Scientist: The target is a four helix bundle protein from Terrabacteria group bacterium ANGP1.

Its sequence is: MESMDLVEQVYQASRTFPRREDFGLTSQMRRAAVSVSANIAEGCGRYHTREFIQFLYTSRGSLFELMTLLDLSARLKYLADTEYMVLREKCEGILAGLSALLRSLEARIR

The starting minibinder is: DVIKEFKKYAKKLKNALEKSGSSEEYKEKKEIFDAAEELVEEFEKGDKGYGKYAVKFLEFIMRLFIRKMKDIIEDLENQ

The two are predicted to dock like this:
Amino acid sequence: MESMDLVEQVYQASRTFPRREDFGLTSQMRRAAVSVSANIAEGCGRYHTREFIQFLYTSRGSLFELMTLLDLSARLKYLADTEYMVLREKCEGILAGLSALLRSLEARIR
Amino acid sequence: DVIKEFKKYAKKLKNALEKSGSSEEYKEKKEIFDAAEELVEEFEKGDKGYGKYAVKFLEFIMRLFIRKMKDIIEDLENQ
Repeated sequence: MESMDLVEQVYQASRTFPRREDFGLTSQMRRAAVSVSANIAEGCGRYHTREFIQFLYTSRGSLFELMTLLDLSARLKYLADTEYMVLREKCEGILAGLSALLRSLEARIR
Repeated sequence: DVIKEFKKYAKKLKNALEKSGSSEEYKEKKEIFDAAEELVEEFEKGDKGYGKYAVKFLEFIMRLFIRKMKDIIEDLENQ
């Protein structure tokens, strides 16, 4: 729910971006947001912990990309400060959970 | 309560795998339980290093695991 909630919020917040960004920043942000959830779902569908870990790392990479694009969107004034702060906080929370899980899983397979 | 539902289906899956008689399939899918155990452990640590979004994110992963476990159980019971 929360990873999908992030995707929905990115789509909603980017609705008002300038049309010139349709195939630029808007597209990149939405793709990054979807990739966070899609890679987690793909990893959860695997039976091997090493595969799960790889998909979680790919998801974290997409999350870093999304956070960078959110920062840029705020600097360009495409995002209101309040929207930015909420989205950023969600991303930081997901990053913390994802990193903690990765640490636990890595320790388990040693 | 996602934790209770998660533990319920993990137990059901373990039982279904044991009844299937396939030790190779059990060993392969047992890694799901190992990952699930770490997921539950991190979820229950929520206050110590996580905000509400980290906890809700881990809940999201648990719901995906529940769906996957339900599907495997159905496949095994329909064999």

Every structure and binding outcome here comes from computation rather than experiment.

How would L to H at binder position 64 change the interaction with the target?

Colleague: It likely wouldn't change the predicted binding, so the starting design stays the incumbent. In the binder's third helix, L64 rests against target I40, A41 and C44. Histidine keeps A41 and C44, so this spot seems to tolerate a small polar ring.

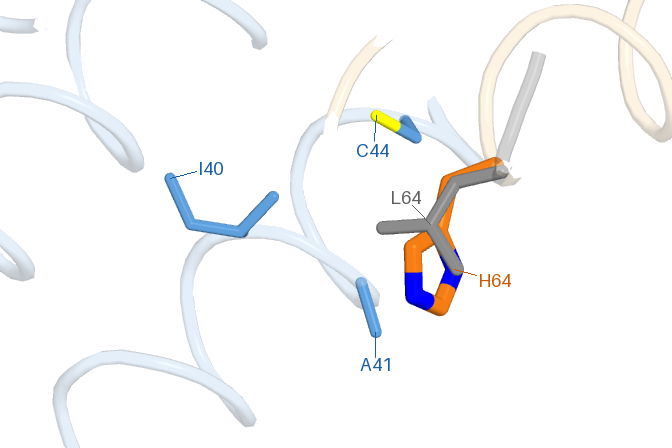
L to H at position 64, with the old side chain gray, the new one orange and target I40, A41 and C44 blue. In every panel, a dashed line is a polar contact in that particular model; the text counts only contacts that most of the models share.

Scientist: Tell me what E to S at position 38 does to affinity.

Colleague: It raises predicted affinity, and this mutant becomes the incumbent. The glutamate, in the binder's second helix, forms a salt bridge with target R108. Serine instead hydrogen bonds to target S104 and R108 while still touching L105, and binder E41 picks up a bridge to R108. A short polar group may fit better here.

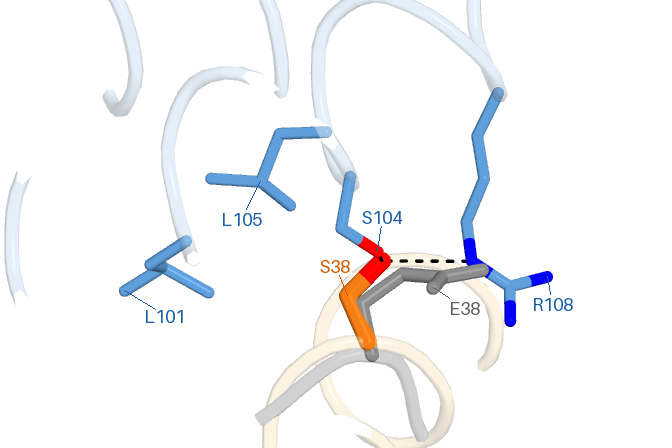
E to S at position 38, beside target L101, S104, L105 and R108.

Scientist: What is the expected affinity change for E to D at position 42?

Colleague: A decrease. Binder E42 lies against target A100 and S104, whereas aspartate makes no lasting contact. The charge is the same, so the likely problem is reach, as aspartate is one carbon shorter.

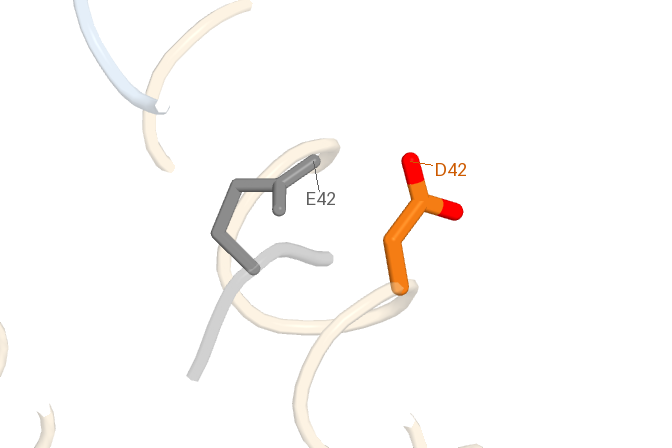
E to D at position 42, with the old binder laid onto the new pose and no target residue near enough to draw.

Scientist: Is the mutant with E to Y at position 41 and Y to F at position 50 worth pursuing?

Colleague: No, it is predicted to bind worse. Binder Y41 gives up the salt bridge to target R108 and only grazes S104. In the binder's loop, F50 lacks the hydroxyl but still meets target A100. Either change could be responsible.

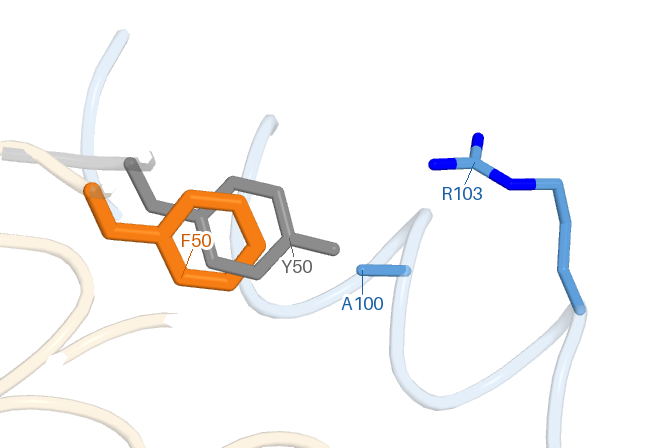
Y to F at position 50, near target A100 and R103.

Scientist: How would I to Y at position 61 change the interaction?

Colleague: It would greatly weaken it, by prediction. Binder I61, in the third helix, touches target I40. Tyrosine also reaches target C44, F52, L56 and L101, but the binder's second helix loses contacts with target H48, L105 and R108. A bulky ring with a hydroxyl may crowd this mostly nonpolar patch, despite touching more of it.

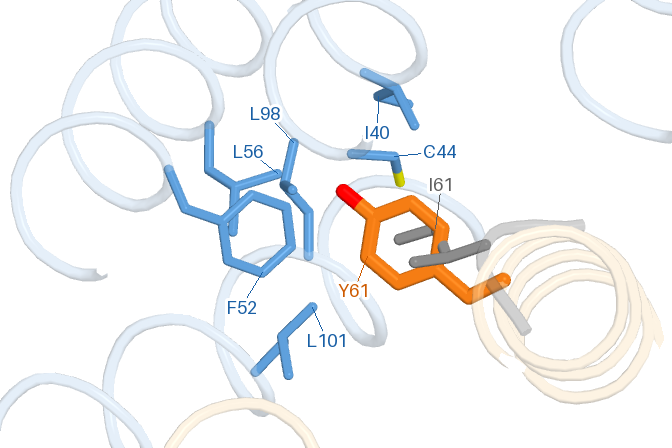
I to Y at position 61, among target I40, C44, F52, L56 and L101.

Scientist: Tell me what E to L at position 41 does to affinity.

Colleague: It leaves predicted affinity about unchanged, so the incumbent keeps E41. Leucine only brushes target R108, while binder L58 gains contact with target L101. The lost salt bridge appears dispensable, perhaps because binder E37 also pairs with that arginine.

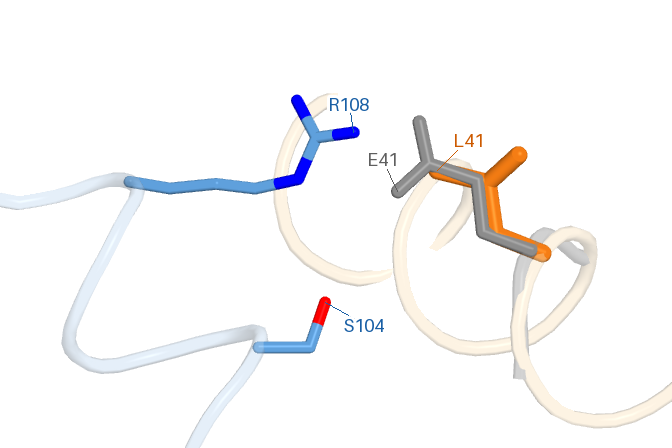
E to L at position 41, near target S104 and R108.

Scientist: What is the expected affinity change for D to E at position 34 with E to F at position 37?

Colleague: A large decrease. Binder position 34 trades a backbone hydrogen bond to target R108 for a salt bridge, while position 37 loses its own bridge and has no stable partner. The binder also shifts on the target. Disturbing the acidic groups around R108 may be costly, though the two changes aren't separated.

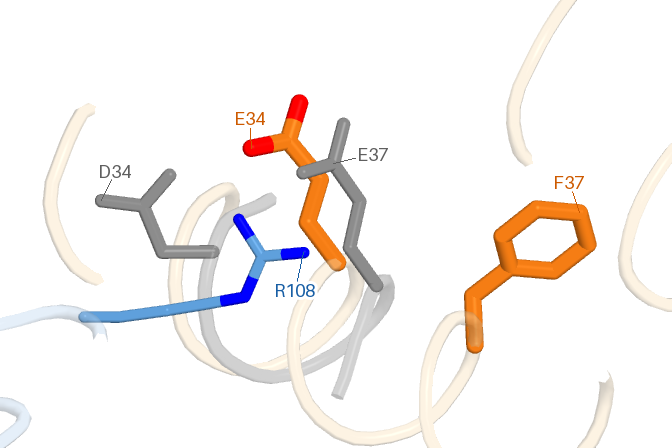
D to E at position 34 and E to F at position 37, with target R108.

Scientist: Is E to Q at position 31 with I to W at position 32 worth pursuing?

Colleague: Not for binding, which is predicted to stay about level, so neither is kept. Binder I32 touches target Y47, and tryptophan extends to C44, H48, T49 and F52 as the pose moves. Binder Q31 lacks the glutamate's hydrogen bonds to target H48 and T49. The gains and losses may cancel.

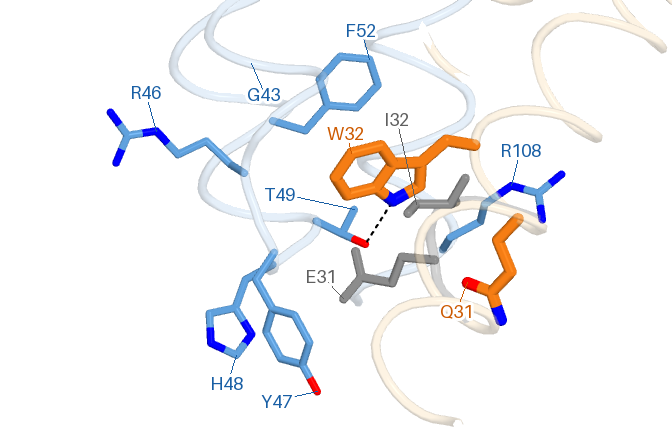
I to W at position 32 and E to Q at position 31, with the old binder laid onto the new pose, near target Y47, H48, T49, F52 and R108.

Scientist: How would L to I at position 39 change the interaction?

Colleague: It likely wouldn't, according to the prediction, and binder L39 stays. Both side chains reach from the second helix to target L101, which seems to accept either branching pattern.

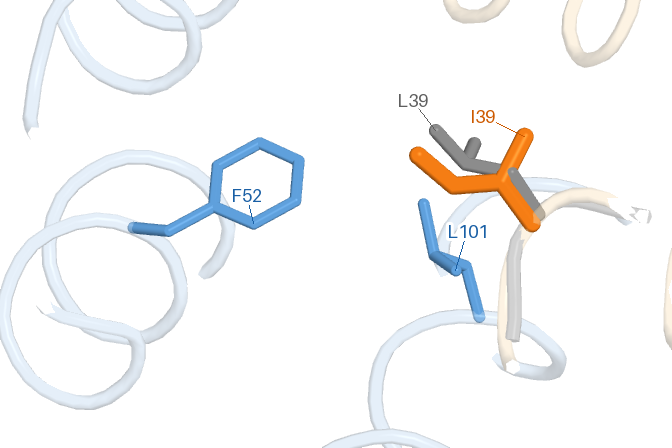
L to I at position 39, beside target F52 and L101.

Scientist: Tell me what F to Y at position 60 does to affinity.

Colleague: It leaves computed affinity much the same, and the incumbent stands. Binder F60, in the third helix, touches target M1, S3 and I40. Tyrosine retains M1 and I40, suggesting that the ring does the work and the hydroxyl adds little.

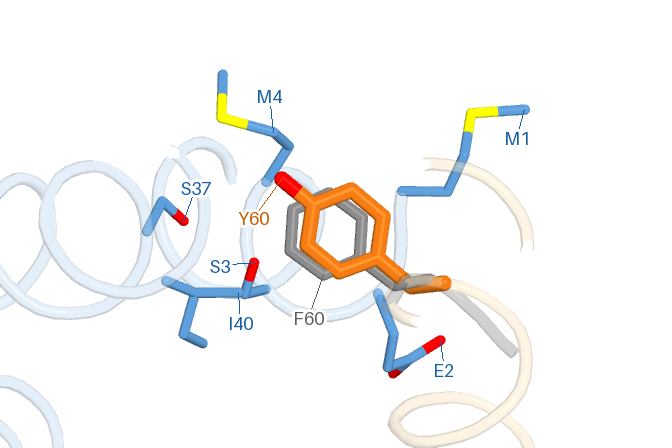
F to Y at position 60, near target M1, S3, S37 and I40.

Scientist: What is the expected affinity change for L to M at position 58 with F to L at position 60?

Colleague: A decrease. Binder position 58 only skims the target either way, but L60 loses the ring's contacts with target M1, S3 and I40. Binder S38 also lets go of target S104 and L105. The missing ring is a plausible cause, though the methionine may contribute.

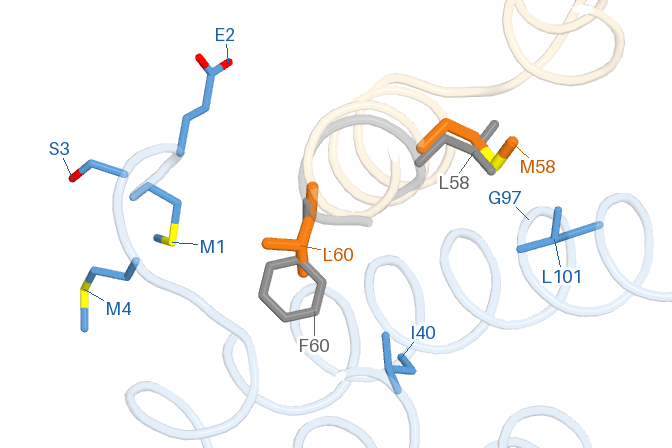
F to L at position 60 and L to M at position 58, with target M1, S3, I40, G97 and L101.

Scientist: Is E to F at position 28 with L to H at position 64 worth pursuing?

Colleague: Yes, it is predicted to bind better, and both join S38 in the incumbent. Binder E28 has no settled contact, while phenylalanine lies against Y47 and H48 in a target loop, whose rings suit an aromatic partner. Binder H64 touches target A41 and C44, as leucine does. Its earlier neutral result points toward F28 as the source of the gain, but that comes from a different background.

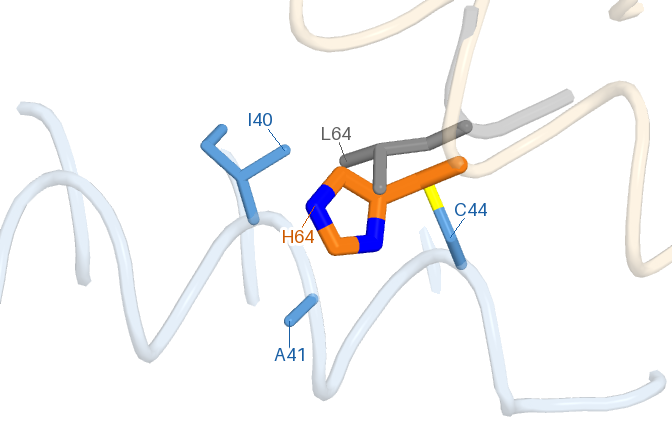
L to H at position 64, beside target I40, A41 and C44.

Scientist: How would D to E at position 34 with A to M at position 35 change the interaction?

Colleague: It would sharply weaken the modelled binding. Binder E34 keeps the backbone hydrogen bond to target R108. Binder A35 hardly reaches target T49 and L105, whereas methionine presses on both and on F52. Contacts with target V36, A96 and L101 drop away elsewhere, so the added bulk may alter how the binder sits.

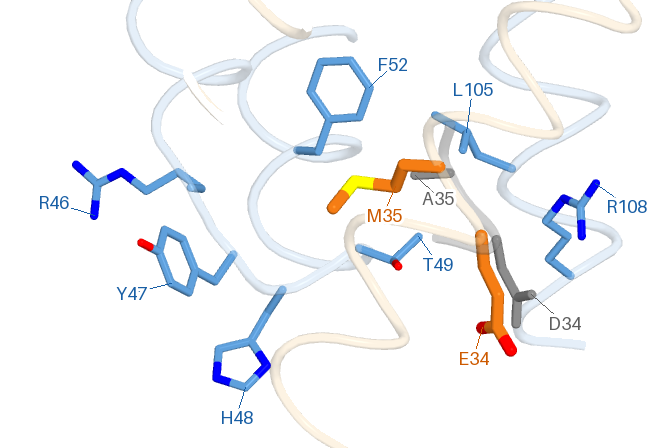
A to M at position 35 and D to E at position 34, near target T49, F52, L105 and R108.

Scientist: Tell me what H to Y at position 64 does to affinity.

Colleague: It lowers predicted affinity a great deal. Tyrosine still meets target A41 and C44, but binder F57 loses target V36 and binder F60 loses target S37. Since leucine and histidine are both tolerated, tyrosine may simply be too large here.

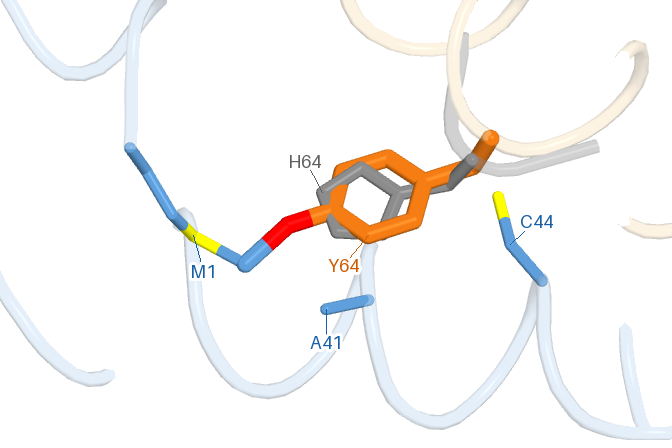
H to Y at position 64, beside target M1, A41 and C44.

Scientist: What is the expected affinity change for A to M at position 35 with E to R at position 59?

Colleague: A large decrease. Binder M35 again meets target T49, F52 and L105, and the same contacts with V36, A96 and L101 disappear. Binder position 59 has no steady partner before or after. The repeated pattern casts suspicion on methionine, although the charge reversal could also matter.

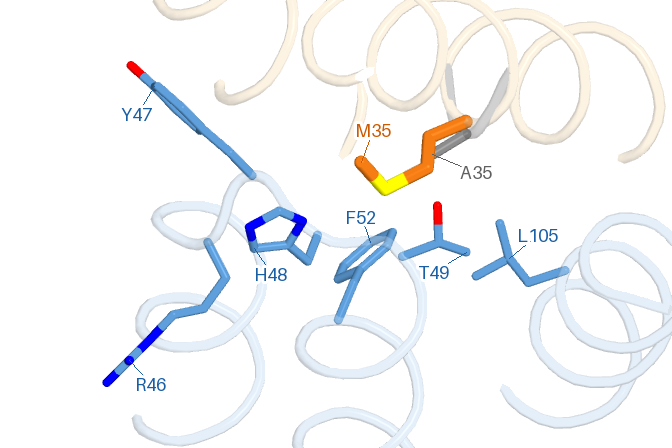
A to M at position 35, near target T49, F52 and L105.

Scientist: Is E to R at position 59 with F to V at position 60 worth pursuing?

Colleague: No, it is predicted to bind far worse. Binder R59 again finds no partner. The incumbent's F60 covers target S37 and I40, while valine touches M1 and E2 instead. That fits a need for a ring at position 60, without clearing the arginine.

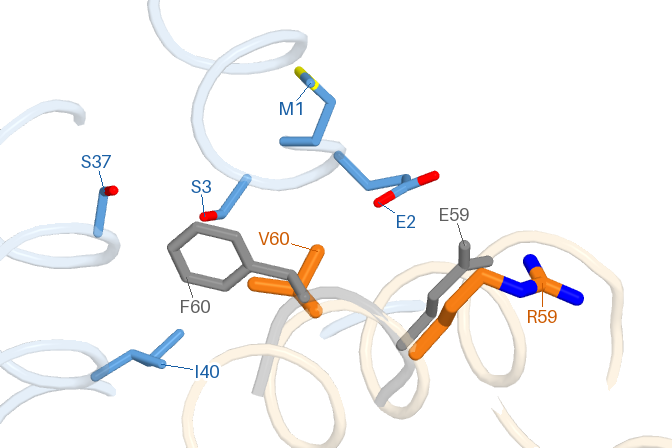
F to V at position 60 and E to R at position 59, with target M1, E2, S37 and I40.

Scientist: How would L to F at position 58 change the interaction?

Colleague: It would weaken it, by prediction. Binder L58 meets target L101, but phenylalanine sits against G97 instead, and the binder's nearby rings lose target V36 and S37. The larger side chain may nudge the third helix out of its fit.

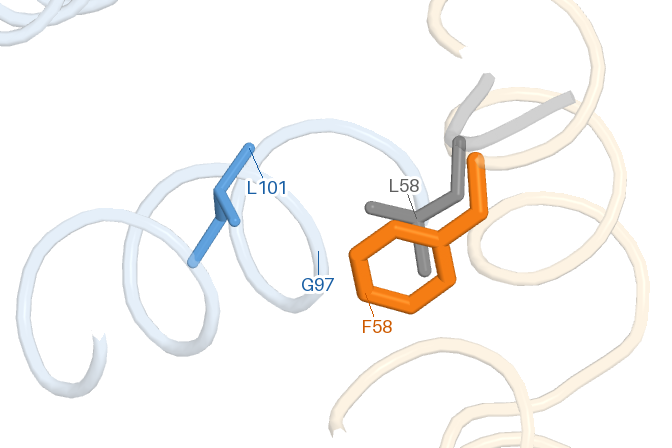
L to F at position 58, beside target G97 and L101.

Scientist: Tell me what F to D at position 28 with A to M at position 35 does to affinity.

Colleague: It lowers computed affinity. Binder D28 only grazes target Y47 and H48, while binder M35 contacts target Y47, T49, F52 and L105. Lost ring packing and crowding could both contribute. The contacts don't clearly explain why the drop is milder than in the other M35 mutants.

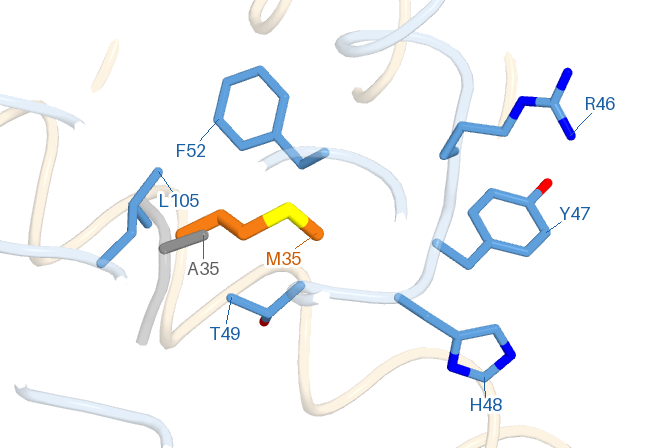
A to M at position 35, near target Y47, T49, F52 and L105.

Scientist: What is the expected affinity change for A to E at position 54?

Colleague: A large decrease. Binder A54, in the third helix, sits lightly over target G93, I94 and G97. Glutamate pushes against target G93 and A96, and binder Y50 loses target A96 and A100. Glycines let helices approach closely, probably leaving little room for a long, charged side chain.

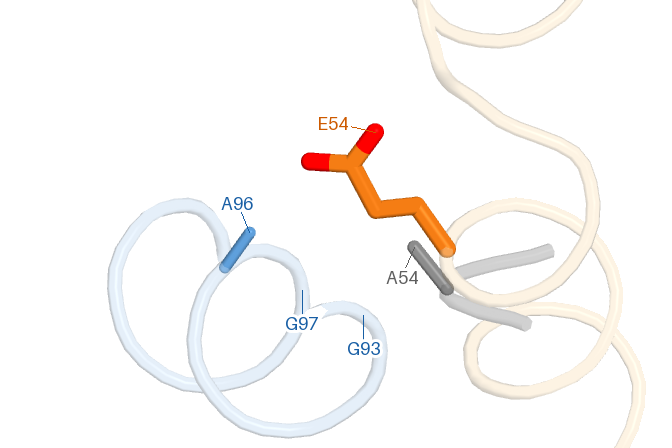
A to E at position 54, opposite target G93, A96 and G97.

Scientist: Which design comes out best overall?

Colleague: The one carrying E to F at position 28, E to S at position 38 and L to H at position 64. It is predicted to bind far better than the start, and its interface is modelled with confidence.

Its sequence is: DVIKEFKKYAKKLKNALEKSGSSEEYKFKKEIFDAAESLVEEFEKGDKGYGKYAVKFLEFIMRHFIRKMKDIIEDLENQ

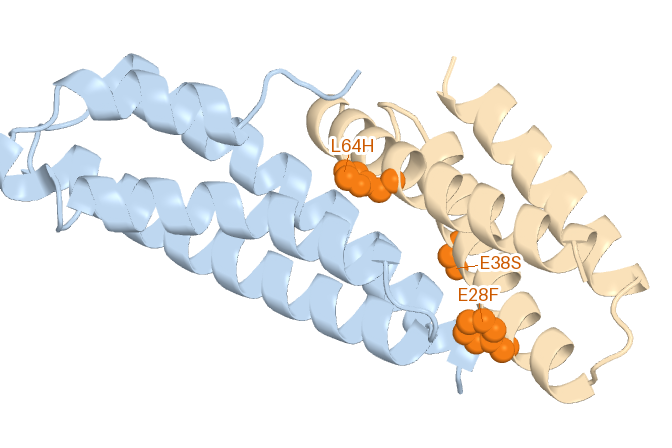
The final complex, with the target pale blue, the binder pale orange and side chains that differ from the start as orange spheres.

Scientist: What does this target want from a binder?

Colleague: The predictions favor a nonpolar center, with binder L39, F57, L58, I61 and F65 covering target V36, I40, F52, I94, L98 and L101. Around it, they appear to favor aromatic rings at binder position 28, against target Y47 and H48, and at position 60, against target I40, though that evidence comes largely from paired changes. Binder Y50 and Y53 lie along the target helix bearing G93 and A96.

Near target S104 and R108, they favor a short hydrogen bonding side chain at binder position 38 and the reach of glutamate at 42. The salt bridge from binder E37 may matter, while that from E41 seems optional.

They disfavor tyrosine at binder positions 61 and 64, phenylalanine at 58, glutamate at 54 and probably methionine at 35. At those sites, the predictions favor the smaller side chains, which preserve the binder's contacts elsewhere.